# Side-chain edits in a minibinder against the SWR1 HSA domain

The target is the HSA domain of the helicase SWR1 from *Gibberella zeae*.

Target sequence: PEPAEEPPRQWARQDHMVKAMTNFRKLMLAEQQRHRIAAKKVAEACRDEWLRRQPKSEEEIEAEQRAVWISRYRI

Starting binder sequence: MTIEEFKKFLEKLDEFFAEMLRRVEENGVDSILDYAEEFFKDSPGPLALVEEAKANKDDPDKLEEIFIAIFDKAWDDFLN

This is the structural model for those sequences.
């Protein structure tokens, strides 16, 4: 004999709907986070462009000259 | 909201994003701010943030905050 009646189909369908909505919410949050990361990439590109516009300091110039000297005579 | 509406929203933002990256490399920050202004011309929330970004072009940390806020506002407007 069948041990028990199965639960009503409405219960099983409601569980599937809740699970599907939870998965969709996770997808939306993941896509939103992906776009936040993309916004940071745009900002990093802007920072790189800003850095290229900045004049070199005397300290940076001297460090570059020292590096050239070291490279030339290291051998 | 339908799945089709969601997909179109993602596609529009992805295209916007790729174009911003392309333009900043070729023509600098002014070009992407002009493009963003046109993209959000009918969206007052994000558009106000674009104007704030124009005022802060020489502050990279501020620009980062503003760009993140622009995308967050666009998402908030879409969801609500």
């Amino acid at each position: 004999p069948e041990p028990a009646e199965e639960p009503p189909r409405q219960w099983a369908r409601q569980d599937h709907m809740v699970k599907a909505m939870t998965n969709f919410r996770k997808l939306m949050l993941a896509e939103q986070q992906r776009h936040r990361i993309a916004a940071k990439k745009v900002a990093e590109a802007c920072r790189d462009e800003w850095l290229r516009r900045q004049p070199k300091s005397e300290e940076e110039i001297e460090a570059e000259q020292r590096a050239v000297w070291i490279s030339r005579y290291r051998i | 909201m339908t799945i089709e509406e969601f997909k179109k929203f993602l596609e529009k933002l992805d295209e916007f994003f790729a174009e911003m990256l392309r333009r900043v490399e070729e023509n600098g920050v002014d070009s992407i701010l002009d493009y963003a202004e046109e993209f959000f011309k009918d969206s007052p929330g994000p558009l106000a943030l674009v104007e704030e970004a124009k005022a802060n072009k020489d502050d990279p940390d501020k620009l980062e905050e503003i760009f993140i806020a622009i995308f967050d506002k666009a998402w908030d407007d879409f969801l609500n």

All structures and binding effects described here are computed predictions, not experimental measurements.

## The first helix beside target Ala38

The first trial puts leucine in place of the binder's Phe17 and glutamine in place of its Glu51. Phe17, in the first helix, rests on target Ala38 and Ala39, while Glu51, in the third, has no lasting contact with the target. The pair is predicted to strengthen binding, and this design becomes the incumbent, on which further edits are made. Leu17 lies against target His35 and Ala38, and Gln51 stays out of contact. That makes leucine the likelier cause, although neither edit is tested alone.

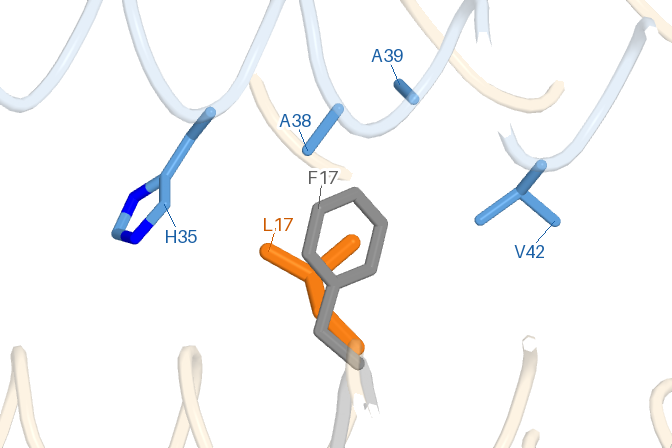
Leucine (orange) in place of binder Phe17 (gray), with target His35, Ala38, Ala39 and Val42 in blue. The close-ups each come from a single predicted structure, whose polar contacts are dashed; the text counts only contacts that most of the models share.

Next comes serine in place of Leu17, the residue against target His35 and Ala38. The variant comes out ahead in the prediction and is the new incumbent. Serine only grazes target Ala38 and Val42, so its contacts do not explain the gain. A small residue here may let the surrounding helices settle together more easily.

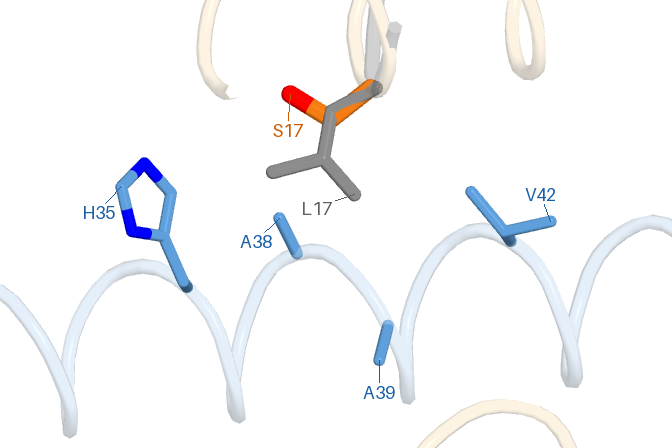
Serine in place of Leu17, beside target His35, Ala38, Ala39 and Val42.

## The second and fourth helices and nearby loops

The third trial combines threonine in place of Val29 with isoleucine in place of Phe67. Both old residues touch target Cys46, and Phe67 also covers target Val42 and Ala43. The design is predicted to bind slightly more tightly, and both edits join the incumbent. Thr29 keeps the cysteine contact and adds hydrogen bonds to target Glu49, including one involving the backbone. Ile67 sits on target Ala39, Val42 and Ala43. Either the polar bonds or the compact hydrophobic packing could be responsible.

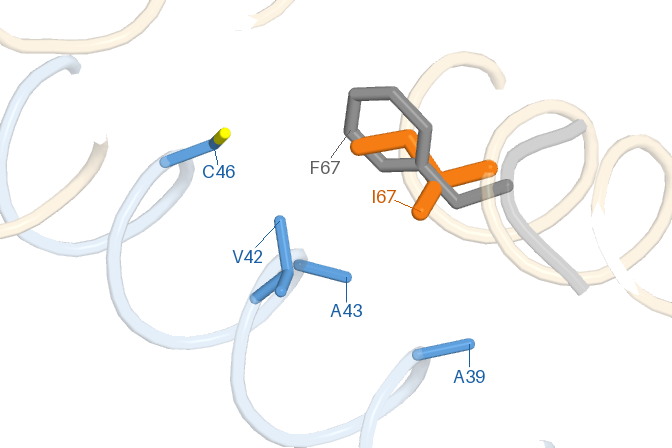
Isoleucine in place of Phe67, with target Ala39, Val42, Ala43 and Cys46.

Threonine in place of Phe71 removes a fourth-helix ring that lies on target His35 and Ala39. Predicted binding is about the same, so the incumbent stays. Thr71 merely brushes the target, while binder Ile68 picks up a contact with target Ala39. The ring appears dispensable, perhaps because its neighbor compensates.

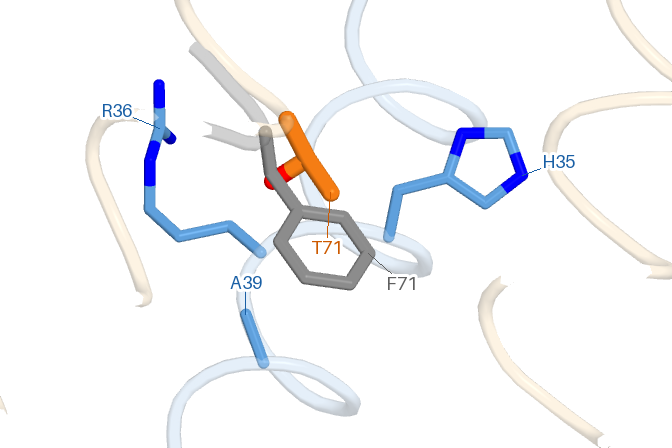
Threonine in place of Phe71, near target His35, Arg36 and Ala39.

Two loop edits follow: asparagine in place of Gly28, which grazes target Glu49, and tyrosine in place of Asp58, which has a backbone hydrogen bond with target Trp50. This variant comes out far behind in the prediction. Asn28 makes no stable contact, and although Tyr58 leans on the tryptophan, binder Pro60 loses it. Binder Thr29 also trades its hydrogen bonds to target Glu49 for one to target Trp50. Either the loss of glycine's flexibility or the bulk of tyrosine could disturb this end of the interface.

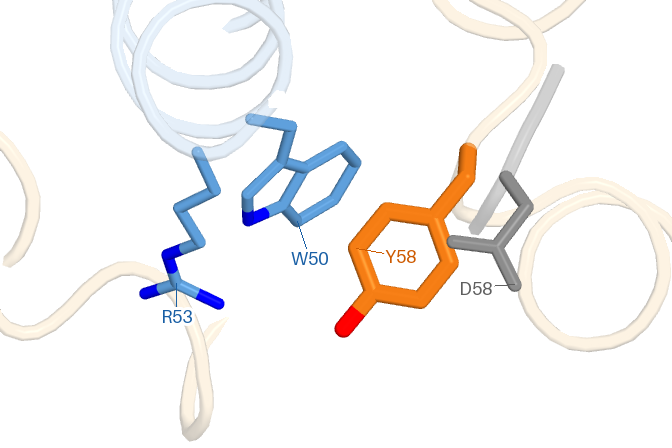
Tyrosine in place of Asp58, with target Trp50 and Arg53.

The sixth trial puts glutamate in place of Ile3, which has no regular target partner, and histidine in place of Phe71, the ring on target His35 and Ala39. The prediction is essentially unchanged, and neither edit is kept. Glu3 remains out of contact and His71 meets both of phenylalanine's partners, suggesting that a polar ring can fit here.

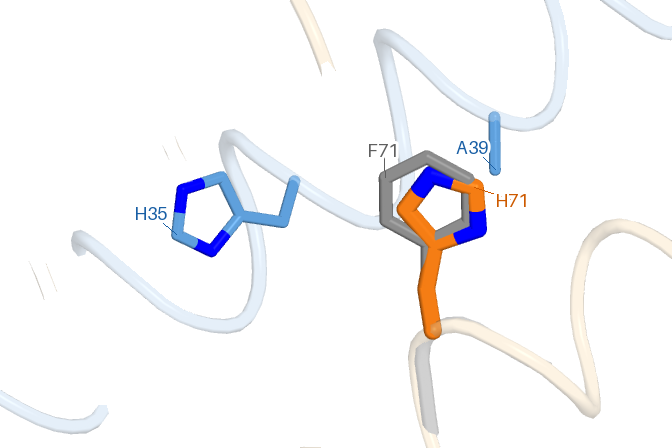
Histidine in place of Phe71, beside target His35 and Ala39.

Leucine in place of Glu25, which skims target Ala45, is paired with glutamate in place of Ile68, which lies along target Lys40. The design draws level in the prediction, leaving the incumbent in place. Leu25 is still peripheral, and Glu68 forms a salt bridge with the lysine. That bridge may only repay the cost of losing hydrophobic packing and stripping water from the charges.

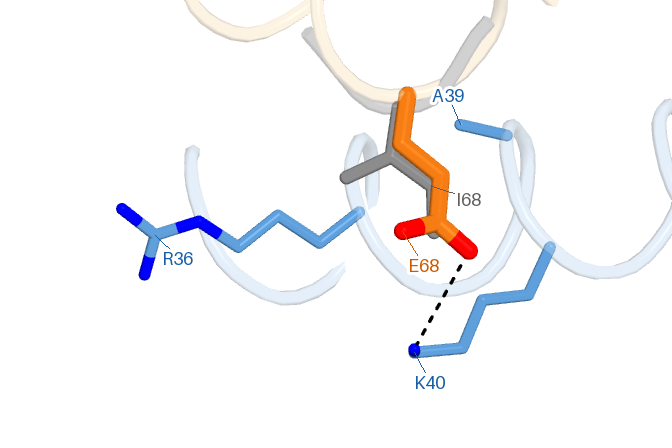
Glutamate in place of Ile68, with target Arg36, Ala39 and Lys40.

## Around target Val42 and Cys46

The eighth trial has threonine in place of Leu10, which touches target Glu31, and methionine in place of Leu21, which touches target Lys41 and Val42. It is expected to bind about as well as the incumbent and is not carried forward. Thr10 keeps its contact and adds target His35, while Met21 reaches target Val42 and Ala45. The packing seems rearranged without net benefit.

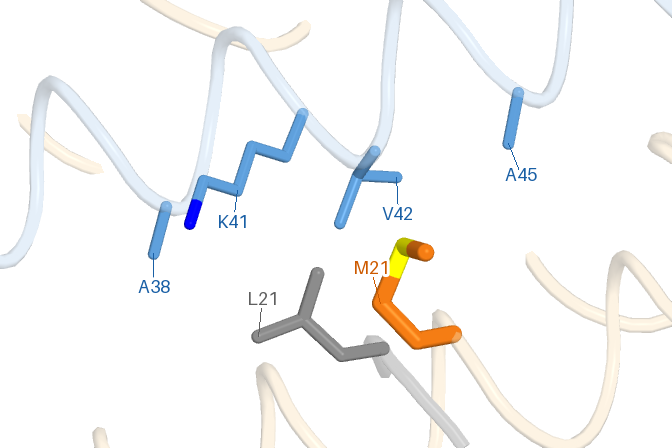
Methionine in place of Leu21, among target Ala38, Lys41, Val42 and Ala45.

Leucine in place of Val24 lengthens a side chain that sits against target Val42 and Ala45. This edit is predicted to weaken binding. Leu24 meets target Ala45 and Cys46 instead, and the distant binder Trp75 loses target Met28. The extra bulk may nudge the binder out of its alignment along the target helix.

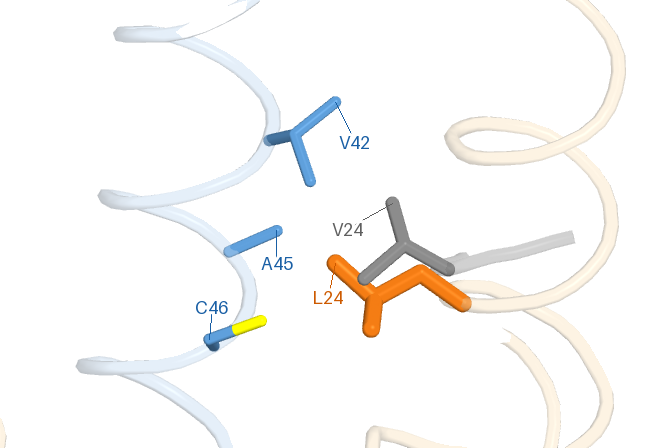
Leucine in place of Val24, with target Val42, Ala45 and Cys46.

Leucine in place of Val24 is then tried with valine in place of Thr29, whose partners are target Cys46 and Glu49. The result is expected to be a weaker binder than the incumbent. Leu24 touches target Ala45, Cys46 and Glu49, and Val29 holds the cysteine but makes no hydrogen bonds to the glutamate. Since leucine alone is already unfavorable, the cost of losing those bonds is unclear.

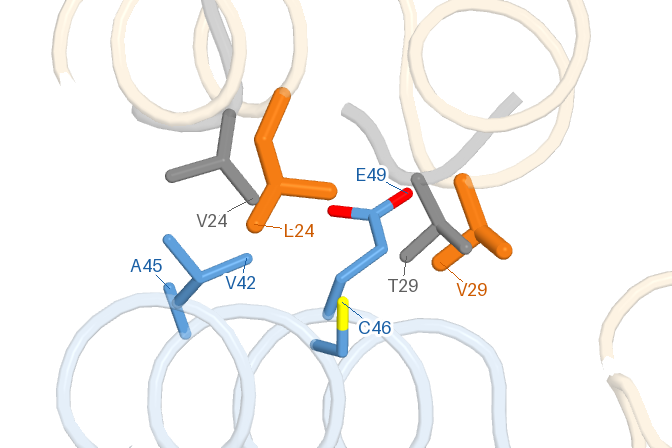
Leucine in place of Val24 and valine in place of Thr29, with target Val42, Ala45, Cys46 and Glu49.

Methionine in place of Thr29 also removes the hydroxyl beside target Glu49. It comes with glutamine in place of Asp72, which forms a salt bridge with target Arg36. The pair is predicted to bind far more weakly. The binder cannot be placed reliably on the target, so there are no new contacts to interpret. Losing two polar anchors is a plausible cause, as is crowding by methionine.

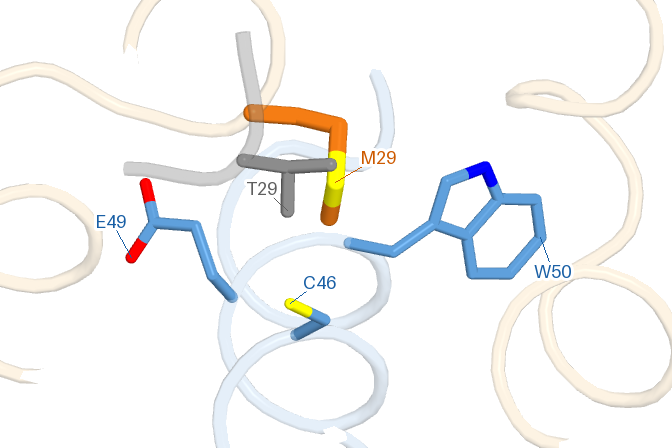
Methionine in place of Thr29, with target Cys46, Glu49 and Trp50.

## From target His35 to Phe24

The twelfth trial joins threonine in place of Leu10, next to target Glu31, with histidine in place of Phe71, over target His35 and Ala39. This combination comes out behind in the prediction, although each edit appeared earlier in a neutral pair. Thr10 again touches target Glu31 and His35, but His71 now retains only target Ala39. Two more polar residues near the same target histidine may erode packing that can tolerate one.

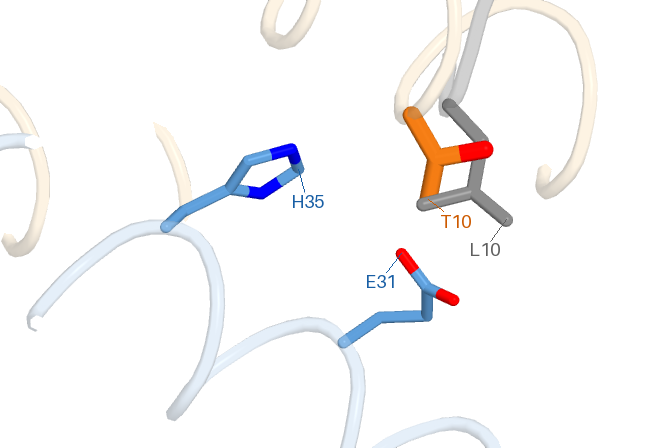
Threonine in place of Leu10, beside target Glu31 and His35.

Phenylalanine in place of Ser17 restores the starting residue where the incumbent only brushes target His35 and Ala38. It is predicted to weaken binding slightly. The ring covers target His35, Ala38 and Ala39, and contacts shift around target Val42 and Cys46. More contact need not mean a better fit, and the result agrees with the earlier trend toward small side chains here.

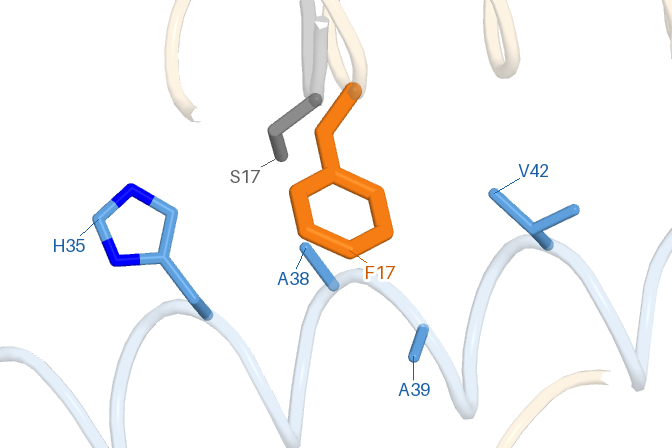
Phenylalanine in place of Ser17, with target His35, Ala38, Ala39 and Val42.

Alanine in place of Trp75 cuts back a fourth-helix residue that spans target Met28, Glu31, Gln32 and His35 and hydrogen-bonds to that histidine. The variant is expected to be a much weaker binder. Ala75 scarcely reaches the histidine, and binder Met1 and Phe6 both lose target Phe24. Tryptophan probably anchors this end, with a broad surface and a hydrogen bond donor that a methyl group cannot supply.

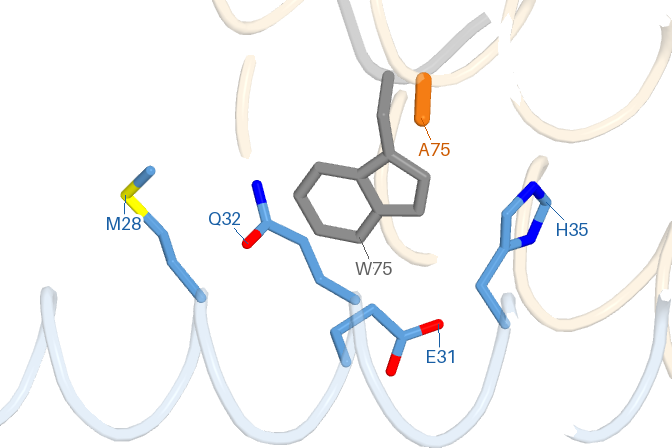
Alanine in place of Trp75, with target Met28, Glu31, Gln32 and His35.

Arginine in place of Phe6, which nestles against target Phe24 and Met28, is combined with isoleucine in place of Gly28, the loop residue near target Glu49. The design falls far behind in the prediction. Arg6 keeps only target Phe24, Ile28 makes little contact, and binder Asp14 loses its hydrogen bond to target His35. A charge on a hydrophobic patch and a branched residue in a glycine loop could each be costly, and the trial does not separate them.

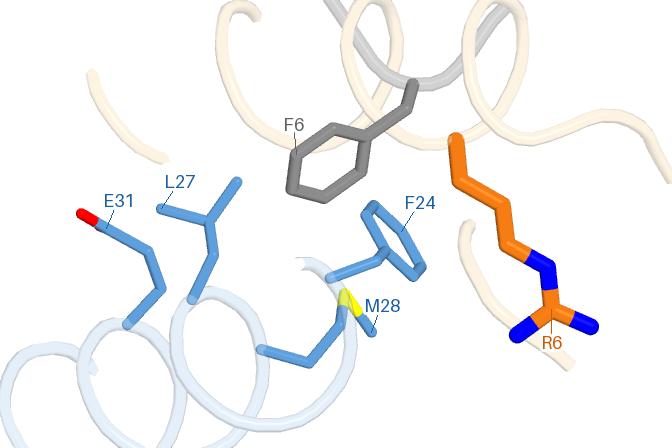
Arginine in place of Phe6, with target Phe24, Leu27, Met28 and Glu31.

## The whole interface

The best design is the incumbent from the third trial, carrying Ser17, Thr29, Gln51 and Ile67. It is predicted to bind far more tightly than the starting design, with moderate confidence in the modelled interface.

Final binder sequence: MTIEEFKKFLEKLDEFSAEMLRRVEENGTDSILDYAEEFFKDSPGPLALVQEAKANKDDPDKLEEIIIAIFDKAWDDFLN

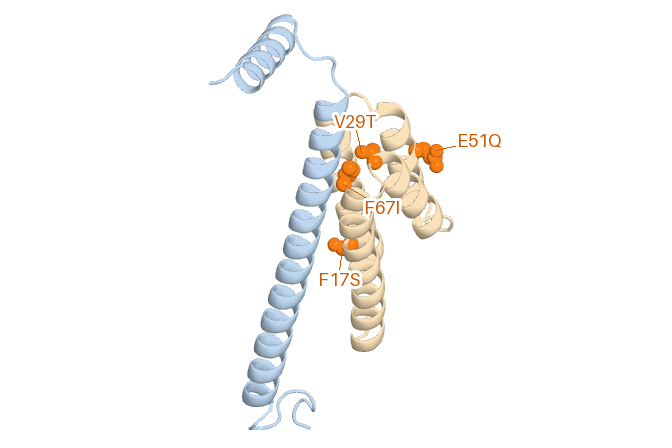
The final complex, with the target pale blue, the binder pale orange and side chains that differ from the start as orange spheres.

The predictions favor a binder that lays a hydrophobic strip along the target helix, with polar contacts at its edges. Binder Trp75 is the best-supported anchor, accompanied by Phe6 on target Phe24 and Met28. Across the target's alanine-rich middle, modest size is favored: serine at binder position 17, valine rather than leucine at 24 and, less certainly, isoleucine at 67. The favored design also pairs binder Thr29 with target Glu49, binder Asp72 with target Arg36, and binder Asp61 and Glu64 with target Arg47, though none of these links is tested alone.

Binder positions 10, 21, 68 and 71 accept some variation without predicted gain, but threonine at 10 together with histidine at 71 is disfavored. The predictions argue against adding bulk at 17 or 24 and strongly against trimming Trp75 to alanine. On the evidence of paired edits, they also discourage a positive charge at 6, a long side chain at 29, and replacing Gly28, Asp58 or Asp72.